Student: The target is an Rha family transcriptional regulator from Pseudomonadaceae: MEQVHRAIHEAVLEAGPKQLAHLMGMSHTALLNRSNPNDDSHRLNLEQFLQILVHSKNVEPLEHLANTLGYALVPQARPASKNLIEALVHLAAEYGDVSRLVHDALADGRVSPFEKANIQKEIGHVRQSLLVLEESVKAA

The starting minibinder is: DPPETWAEYFDRHAEVVGRLAREALRASEAPEPGETPEERRRRVRELALEALRIVRGGALPALEDLLARERARQ

Structure prediction before any mutation:
Amino acid sequence: MEQVHRAIHEAVLEAGPKQLAHLMGMSHTALLNRSNPNDDSHRLNLEQFLQILVHSKNVEPLEHLANTLGYALVPQARPASKNLIEALVHLAAEYGDVSRLVHDALADGRVSPFEKANIQKEIGHVRQSLLVLEESVKAA
Amino acid sequence: DPPETWAEYFDRHAEVVGRLAREALRASEAPEPGETPEERRRRVRELALEALRIVRGGALPALEDLLARERARQ
């Protein structure tokens, strides 16, 4: 957690504390006190933490937090565009798969844990297909 | 009259999205009489945008709702 607190402080200083405080709707003094790694009497709330990440454009605090929990932070890449017809047909196919899974799962009026996991996986495929279609519309 | 079931809702939306995809495919293969290539591209683009709206704005939130309700039962 010490690395997280230091990274927050550095992000605030790098972004310019006065400008950052203005964007966040905070006083300059409050921001400095709440981001001070040596001040246990002042704390950032979750919203203020998020605003620091967004406005500073520095994700080091989030990366250190993830590492503390045993995870790595990986930037999300946007997919390459495809032929627009191909992308649309693919989306239709993926959504049809979800519809069939939901239909089968609800035959008895309930969704088993196994069926729920399959639906969640197919939702992920649909979300990816939407991103591909969106990029393909931009490129067309 | 019972409300539309989840299965009926998703079947209906899957049918619409499938129709949009088939219509776009036909448009790419056979222009309408008097249609310019630019008008055809615009029509295909509009079909793709409609499919995006249906899935992003309705179907995905509804699927997330369904899963959230089933989680609450466990």

Where do they meet?

Tutor: Two binder helices lie against a mostly helical, largely hydrophobic target surface running from L84 to V137. The first covers target residues such as L88, Y95 and V102. The second reaches I123 and L130, and its R56 and E64 form salt bridges with target E134 and R127. All structures and binding effects here are computed, with no experimental measurements behind them.

Student: Taking the start as the baseline, which way does R45N+R71F push binding?

Tutor: Neither way; predicted binding stays put, and so does the baseline. N45 only grazes target V137, which arginine rested against. F71 lies against target K116, removing a pairing of positive charges, but binder L67 loses that lysine. The effects may cancel.

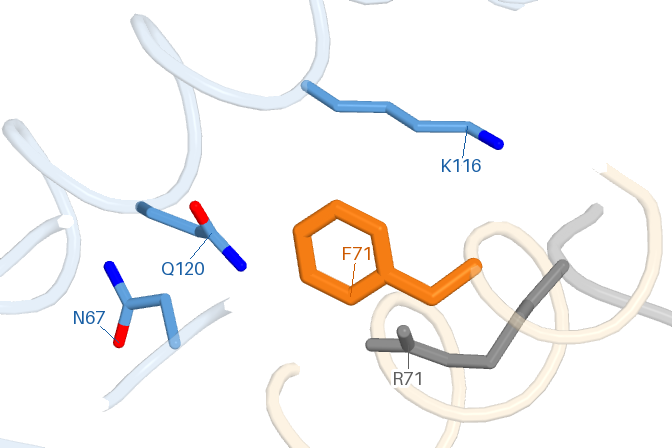
R71F near target N67, K116 and Q120, with the old side chain gray, the new one orange and target residues blue. Here and below, any dashes link polar atoms that lie close in one sampled model; the description keeps to bonds found in a majority of the models.

Student: Is A21L+R56F an improvement on the baseline?

Tutor: No, it is predicted to be a large step backward, with no reliable binding arrangement. Binder A21 sits against target L88 and V89, where leucine may not fit, and phenylalanine cannot keep R56's salt bridge to target E134.

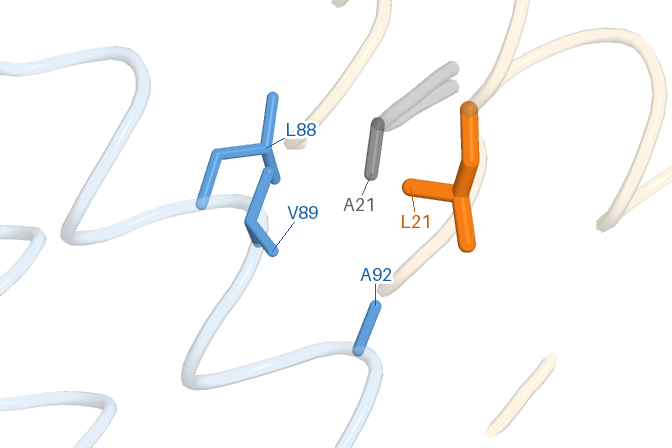
A21L overlaid on the baseline pose, with target L88, V89 and A92.

Student: Should D11N+A21S+L63E go into affinity maturation?

Tutor: No, it seems to undermine modelled binding severely, leaving no trustworthy complex. Binder D11 hydrogen-bonds to target S99, which asparagine might still manage. The other replacements put polar groups against greasy target surfaces: serine by L88 and V89, glutamate by V98 and I123. Burying them is probably costly.

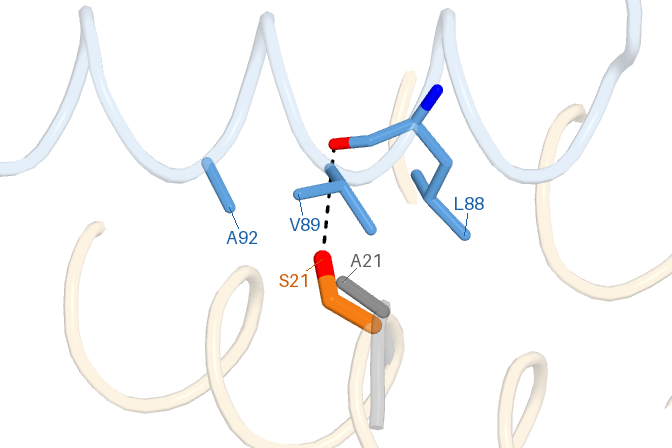
A21S with target L88, V89 and A92.

Student: Does binding survive H13N+A59S intact?

Tutor: Yes, and it is predicted to improve, so this candidate becomes the baseline. Both positions touch target Y95 before and after, but S59 adds a hydrogen bond to it. A small hydroxyl-bearing side chain plausibly suits that tyrosine, though N13 may share the credit.

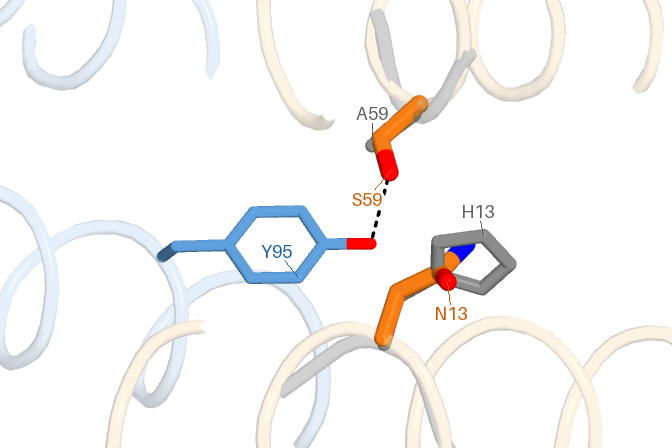
A59S and H13N with target Y95.

Student: Does A21M+A48V+Q74D weaken binding?

Tutor: Yes, greatly, in the prediction. M21 adds target A92 to alanine's contacts, V48 reaches beyond target L84 to L88 and L133, and terminal D74 gains a salt bridge with target K116. However, binder L25 and V44 lose target V89 and L84, respectively. The bulkier side chains may disturb their neighbors' fit.

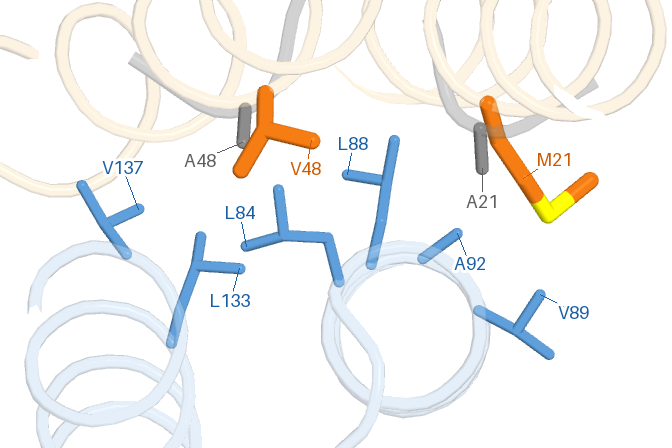
A48V and A21M with target L84, L88, V89, A92, L133 and V137.

Student: In which direction does F10L+E46D move binding?

Tutor: Downward, by the prediction. L10 keeps phenylalanine's packing against target S99 and V102 and adds Y95, but loses the backbone hydrogen bond to S99. Binder V55 and L66 also lose contacts. Position 46 makes no lasting target contact either way, so the cause is unclear.

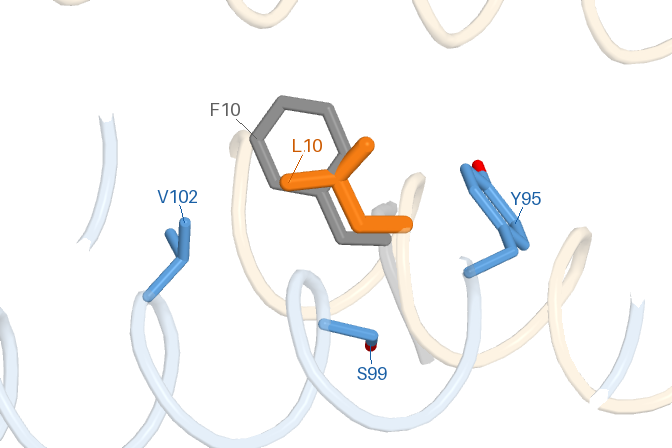
F10L with target Y95, S99 and V102.

Student: Would W6R+F10L improve on the baseline?

Tutor: No, it is expected to bind far more weakly, and no dependable pose emerges. Binder W6 covers target L106, and F10 covers S99 and V102. Removing both rings might loosen this end, but that is only a guess.

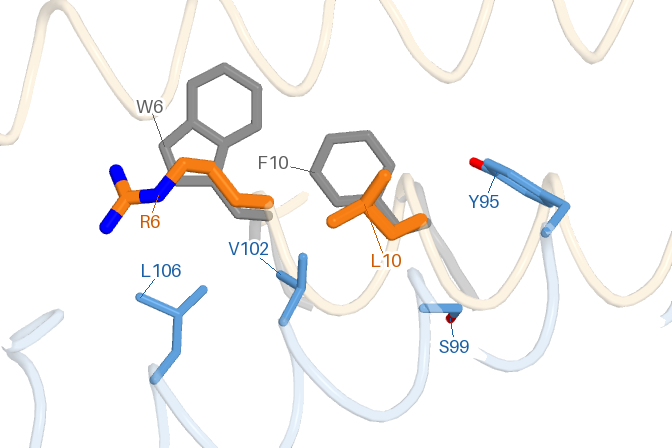
F10L and W6R overlaid on the baseline pose, with target Y95, S99, V102 and L106.

Student: Is A48V+S59G+L66S worth taking into affinity maturation?

Tutor: No, it appears to reduce predicted binding. G59 gives up the hydrogen bond to target Y95, and S66 loses leucine's hold on target V102. V48 trades target L84 for L88 and L133, while binder L25 and V44 again lose contacts. Any of these could contribute.

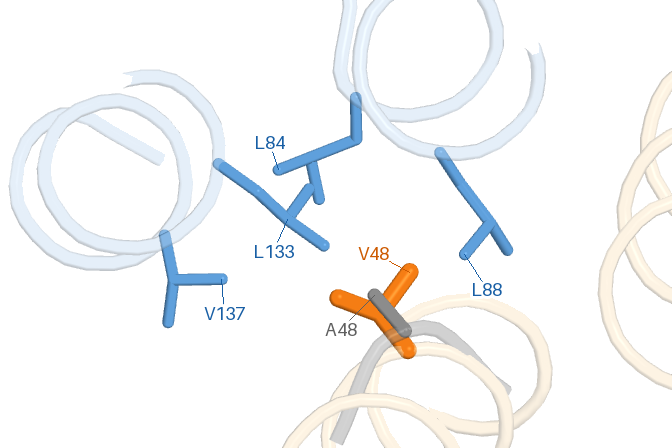
A48V with target L84, L88, L133 and V137.

Student: Does binding come through F10L+G58E intact?

Tutor: Yes, it is predicted to be about the same, and the baseline stays. L10 touches target Y95 and V102, and its backbone hydrogen bond moves from target S99 to Y95. Position 58 has no steady partner before or after. Leucine at 10 evidently can be tolerated.

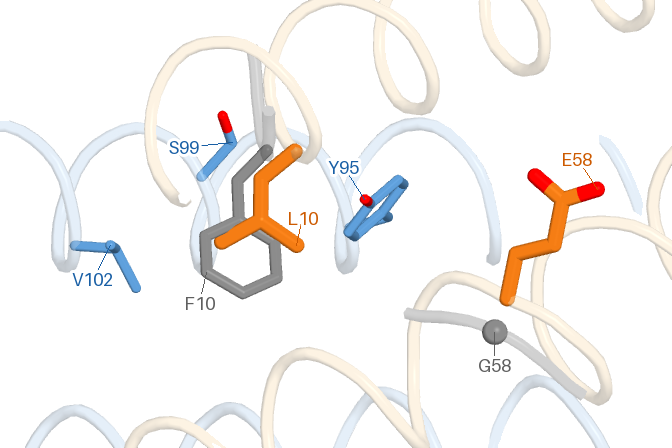
F10L and G58E with target Y95, S99 and V102.

Student: Does F10K+L60K weaken binding?

Tutor: Yes, the predicted loss is large, and no credible complex forms. Binder F10 lies against target V102, and L60 against V126 and L130. Lysines would bring charge to both hydrophobic patches, and K60 might also repel target R127.

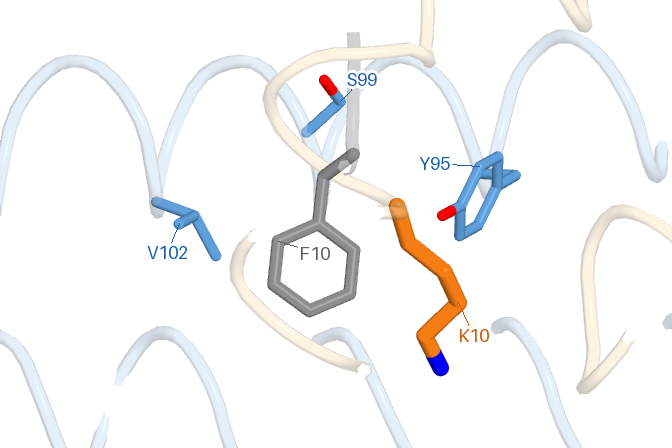
F10K overlaid on the baseline pose, with target Y95, S99 and V102.

Student: Where does V44E+V55M+E70R push binding?

Tutor: Far downward, as modelled. E44 keeps target I85 but loses L84, a poor neighbor for a charge. M55 adds target Y95 to L91 and L130. R70 gives up glutamate's packing against target V111 and only skims that loop, where target R110 might repel it. The new charges are plausible culprits.

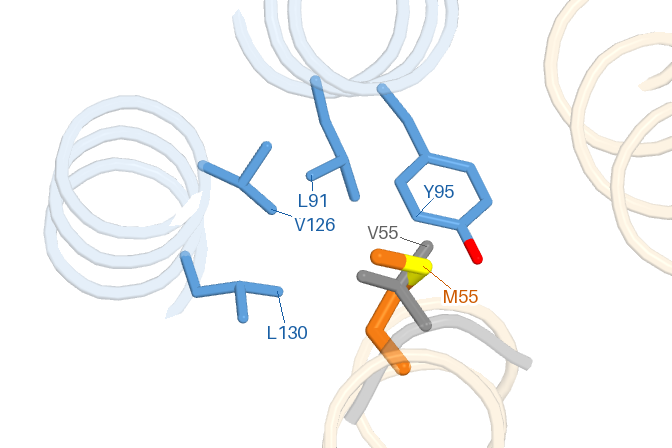
V55M with target L91, Y95, V126 and L130.

Student: Is E64S+R73Q an advance on the baseline?

Tutor: No, it is a predicted step backward. S64 loses the salt bridge to target R127, Q73 loses arginine's faint contact with target G109, and the binder shifts. The bridge may help hold it in place.

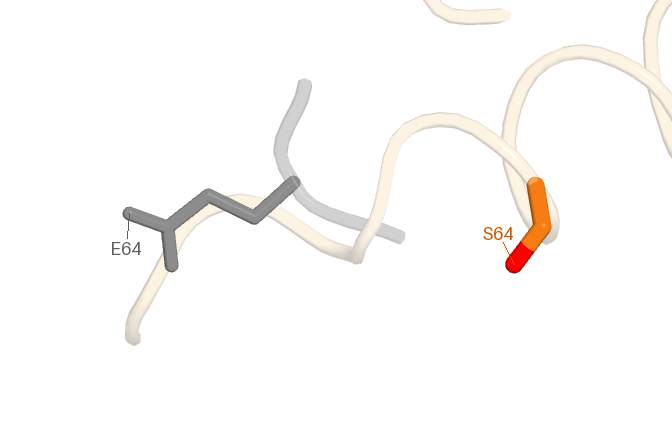
E64S, with the old binder overlaid on the new pose and no target residue close enough to draw.

Student: Does A14R+A21L+E64R belong in affinity maturation?

Tutor: No, it seems to damage computed binding badly, and no convincing pose remains. R14 and L21 add bulk where alanines meet target Y95, L88 and V89. R64 would turn the attraction to target R127 into repulsion. Their shares cannot be separated.

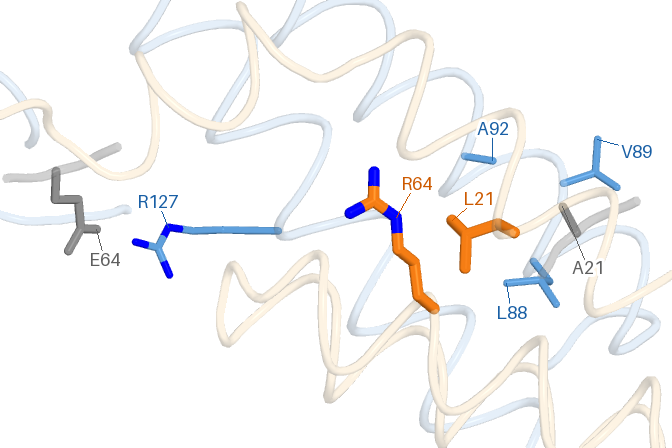
A21L and E64R overlaid on the baseline pose, with target L88, V89, A92 and R127.

Student: Does binding hold up under W6R+F10L+G58E?

Tutor: Yes, and it improves in the prediction, making this the baseline. R6 gives up target L106, L10 exchanges phenylalanine's contacts for a backbone hydrogen bond to target Y95, and E58 has no stable partner. Binder V55 gains target Y95, and R56 gains L130.

G58E alone separates this candidate from W6R+F10L, so it matters in this combination. The contacts do not explain why, though replacing glycine may steady the second helix. Likewise, W6R helps when added to F10L+G58E, so losing tryptophan is not inherently harmful.

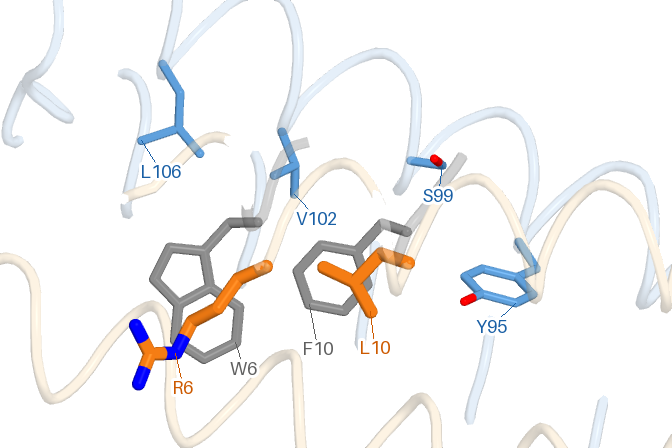
F10L and W6R with target Y95, S99, V102 and L106.

Student: Does L10F+L67R loosen binding?

Tutor: Yes, it is predicted to weaken it sharply. F10 swaps the backbone hydrogen bond for packing against target Y95, V98, S99 and I123. R67 loses leucine's contacts with target I119, Q120 and I123. Since earlier baselines accommodate F10, the arginine is the likelier cause.

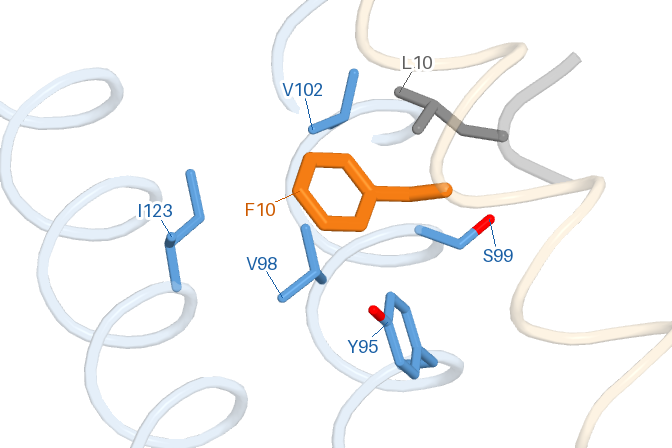
L10F with target Y95, V98, S99, V102 and I123.

Student: Which way does R45I+L60Y take binding?

Tutor: Steeply downward in the prediction, with no reliable placement. Binder R45 rests on target V137, and L60 now rests on R127. Isoleucine is less favorable in helices than arginine, and tyrosine may be too bulky at 60, but neither is tested alone.

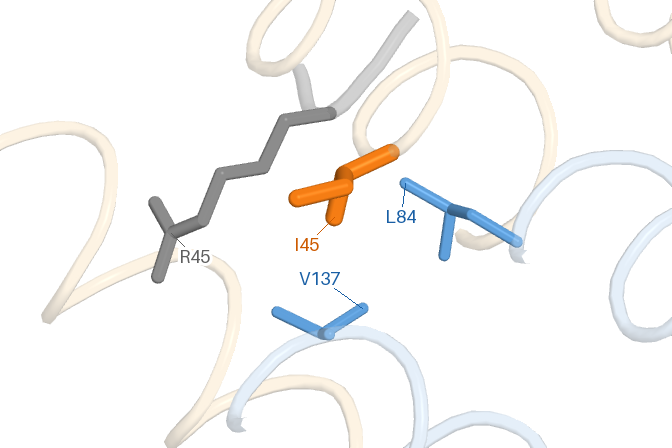
R45I overlaid on the baseline pose, with target L84 and V137.

Student: Does L49P+E70D improve on the baseline?

Tutor: No, predicted binding is far worse, and the binder finds no well-defined position. Binder L49 touches target V137 from within the second helix, which proline probably disrupts. The shorter D70 may also fail to reach target V111.

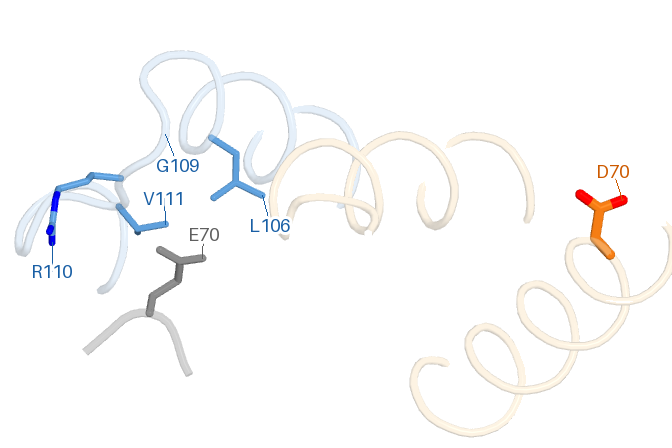
E70D overlaid on the baseline pose, with target L106, G109, R110 and V111.

Student: Which design comes out best overall?

Tutor: The one carrying W6R+F10L+H13N+G58E+A59S, predicted to bind far better than the start, with a confidently modelled interface: DPPETRAEYLDRNAEVVGRLAREALRASEAPEPGETPEERRRRVRELALEALRIVRGESLPALEDLLARERARQ

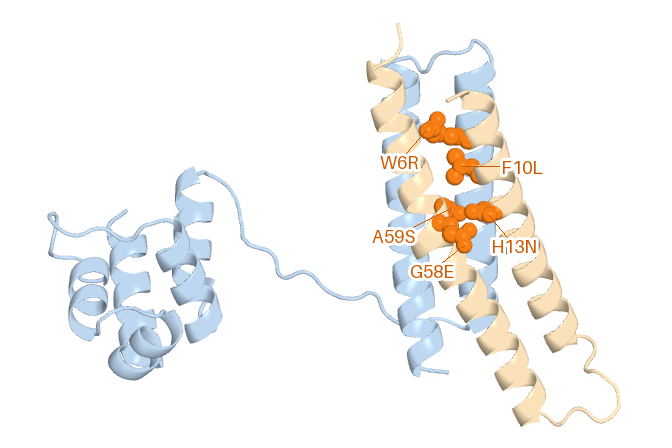
The final complex, with the target pale blue, the binder pale orange and side chains that differ from the start as orange spheres.

Student: What does this target want from a binder?

Tutor: The predictions favor surrounding target Y95 with binder L10, N13, A14, V17, V55 and S59, with hydrogen bonds from S59 and the backbone of L10. They favor small alanines at 21 and 48, near target L88 and L84, and aliphatic side chains at 25, 44, 49, 52, 60, 63 and 67. Binder R56 and E64 supply charges complementary to target E134 and R127. R6 and E58 are favored together alongside L10, despite making no steady target contact.

They disfavor charges on the hydrophobic face, extra bulk at the close-fitting alanines, loss of the salt bridges and proline within a helix. Because the replacements come in groups, most of these single-position preferences remain inferences.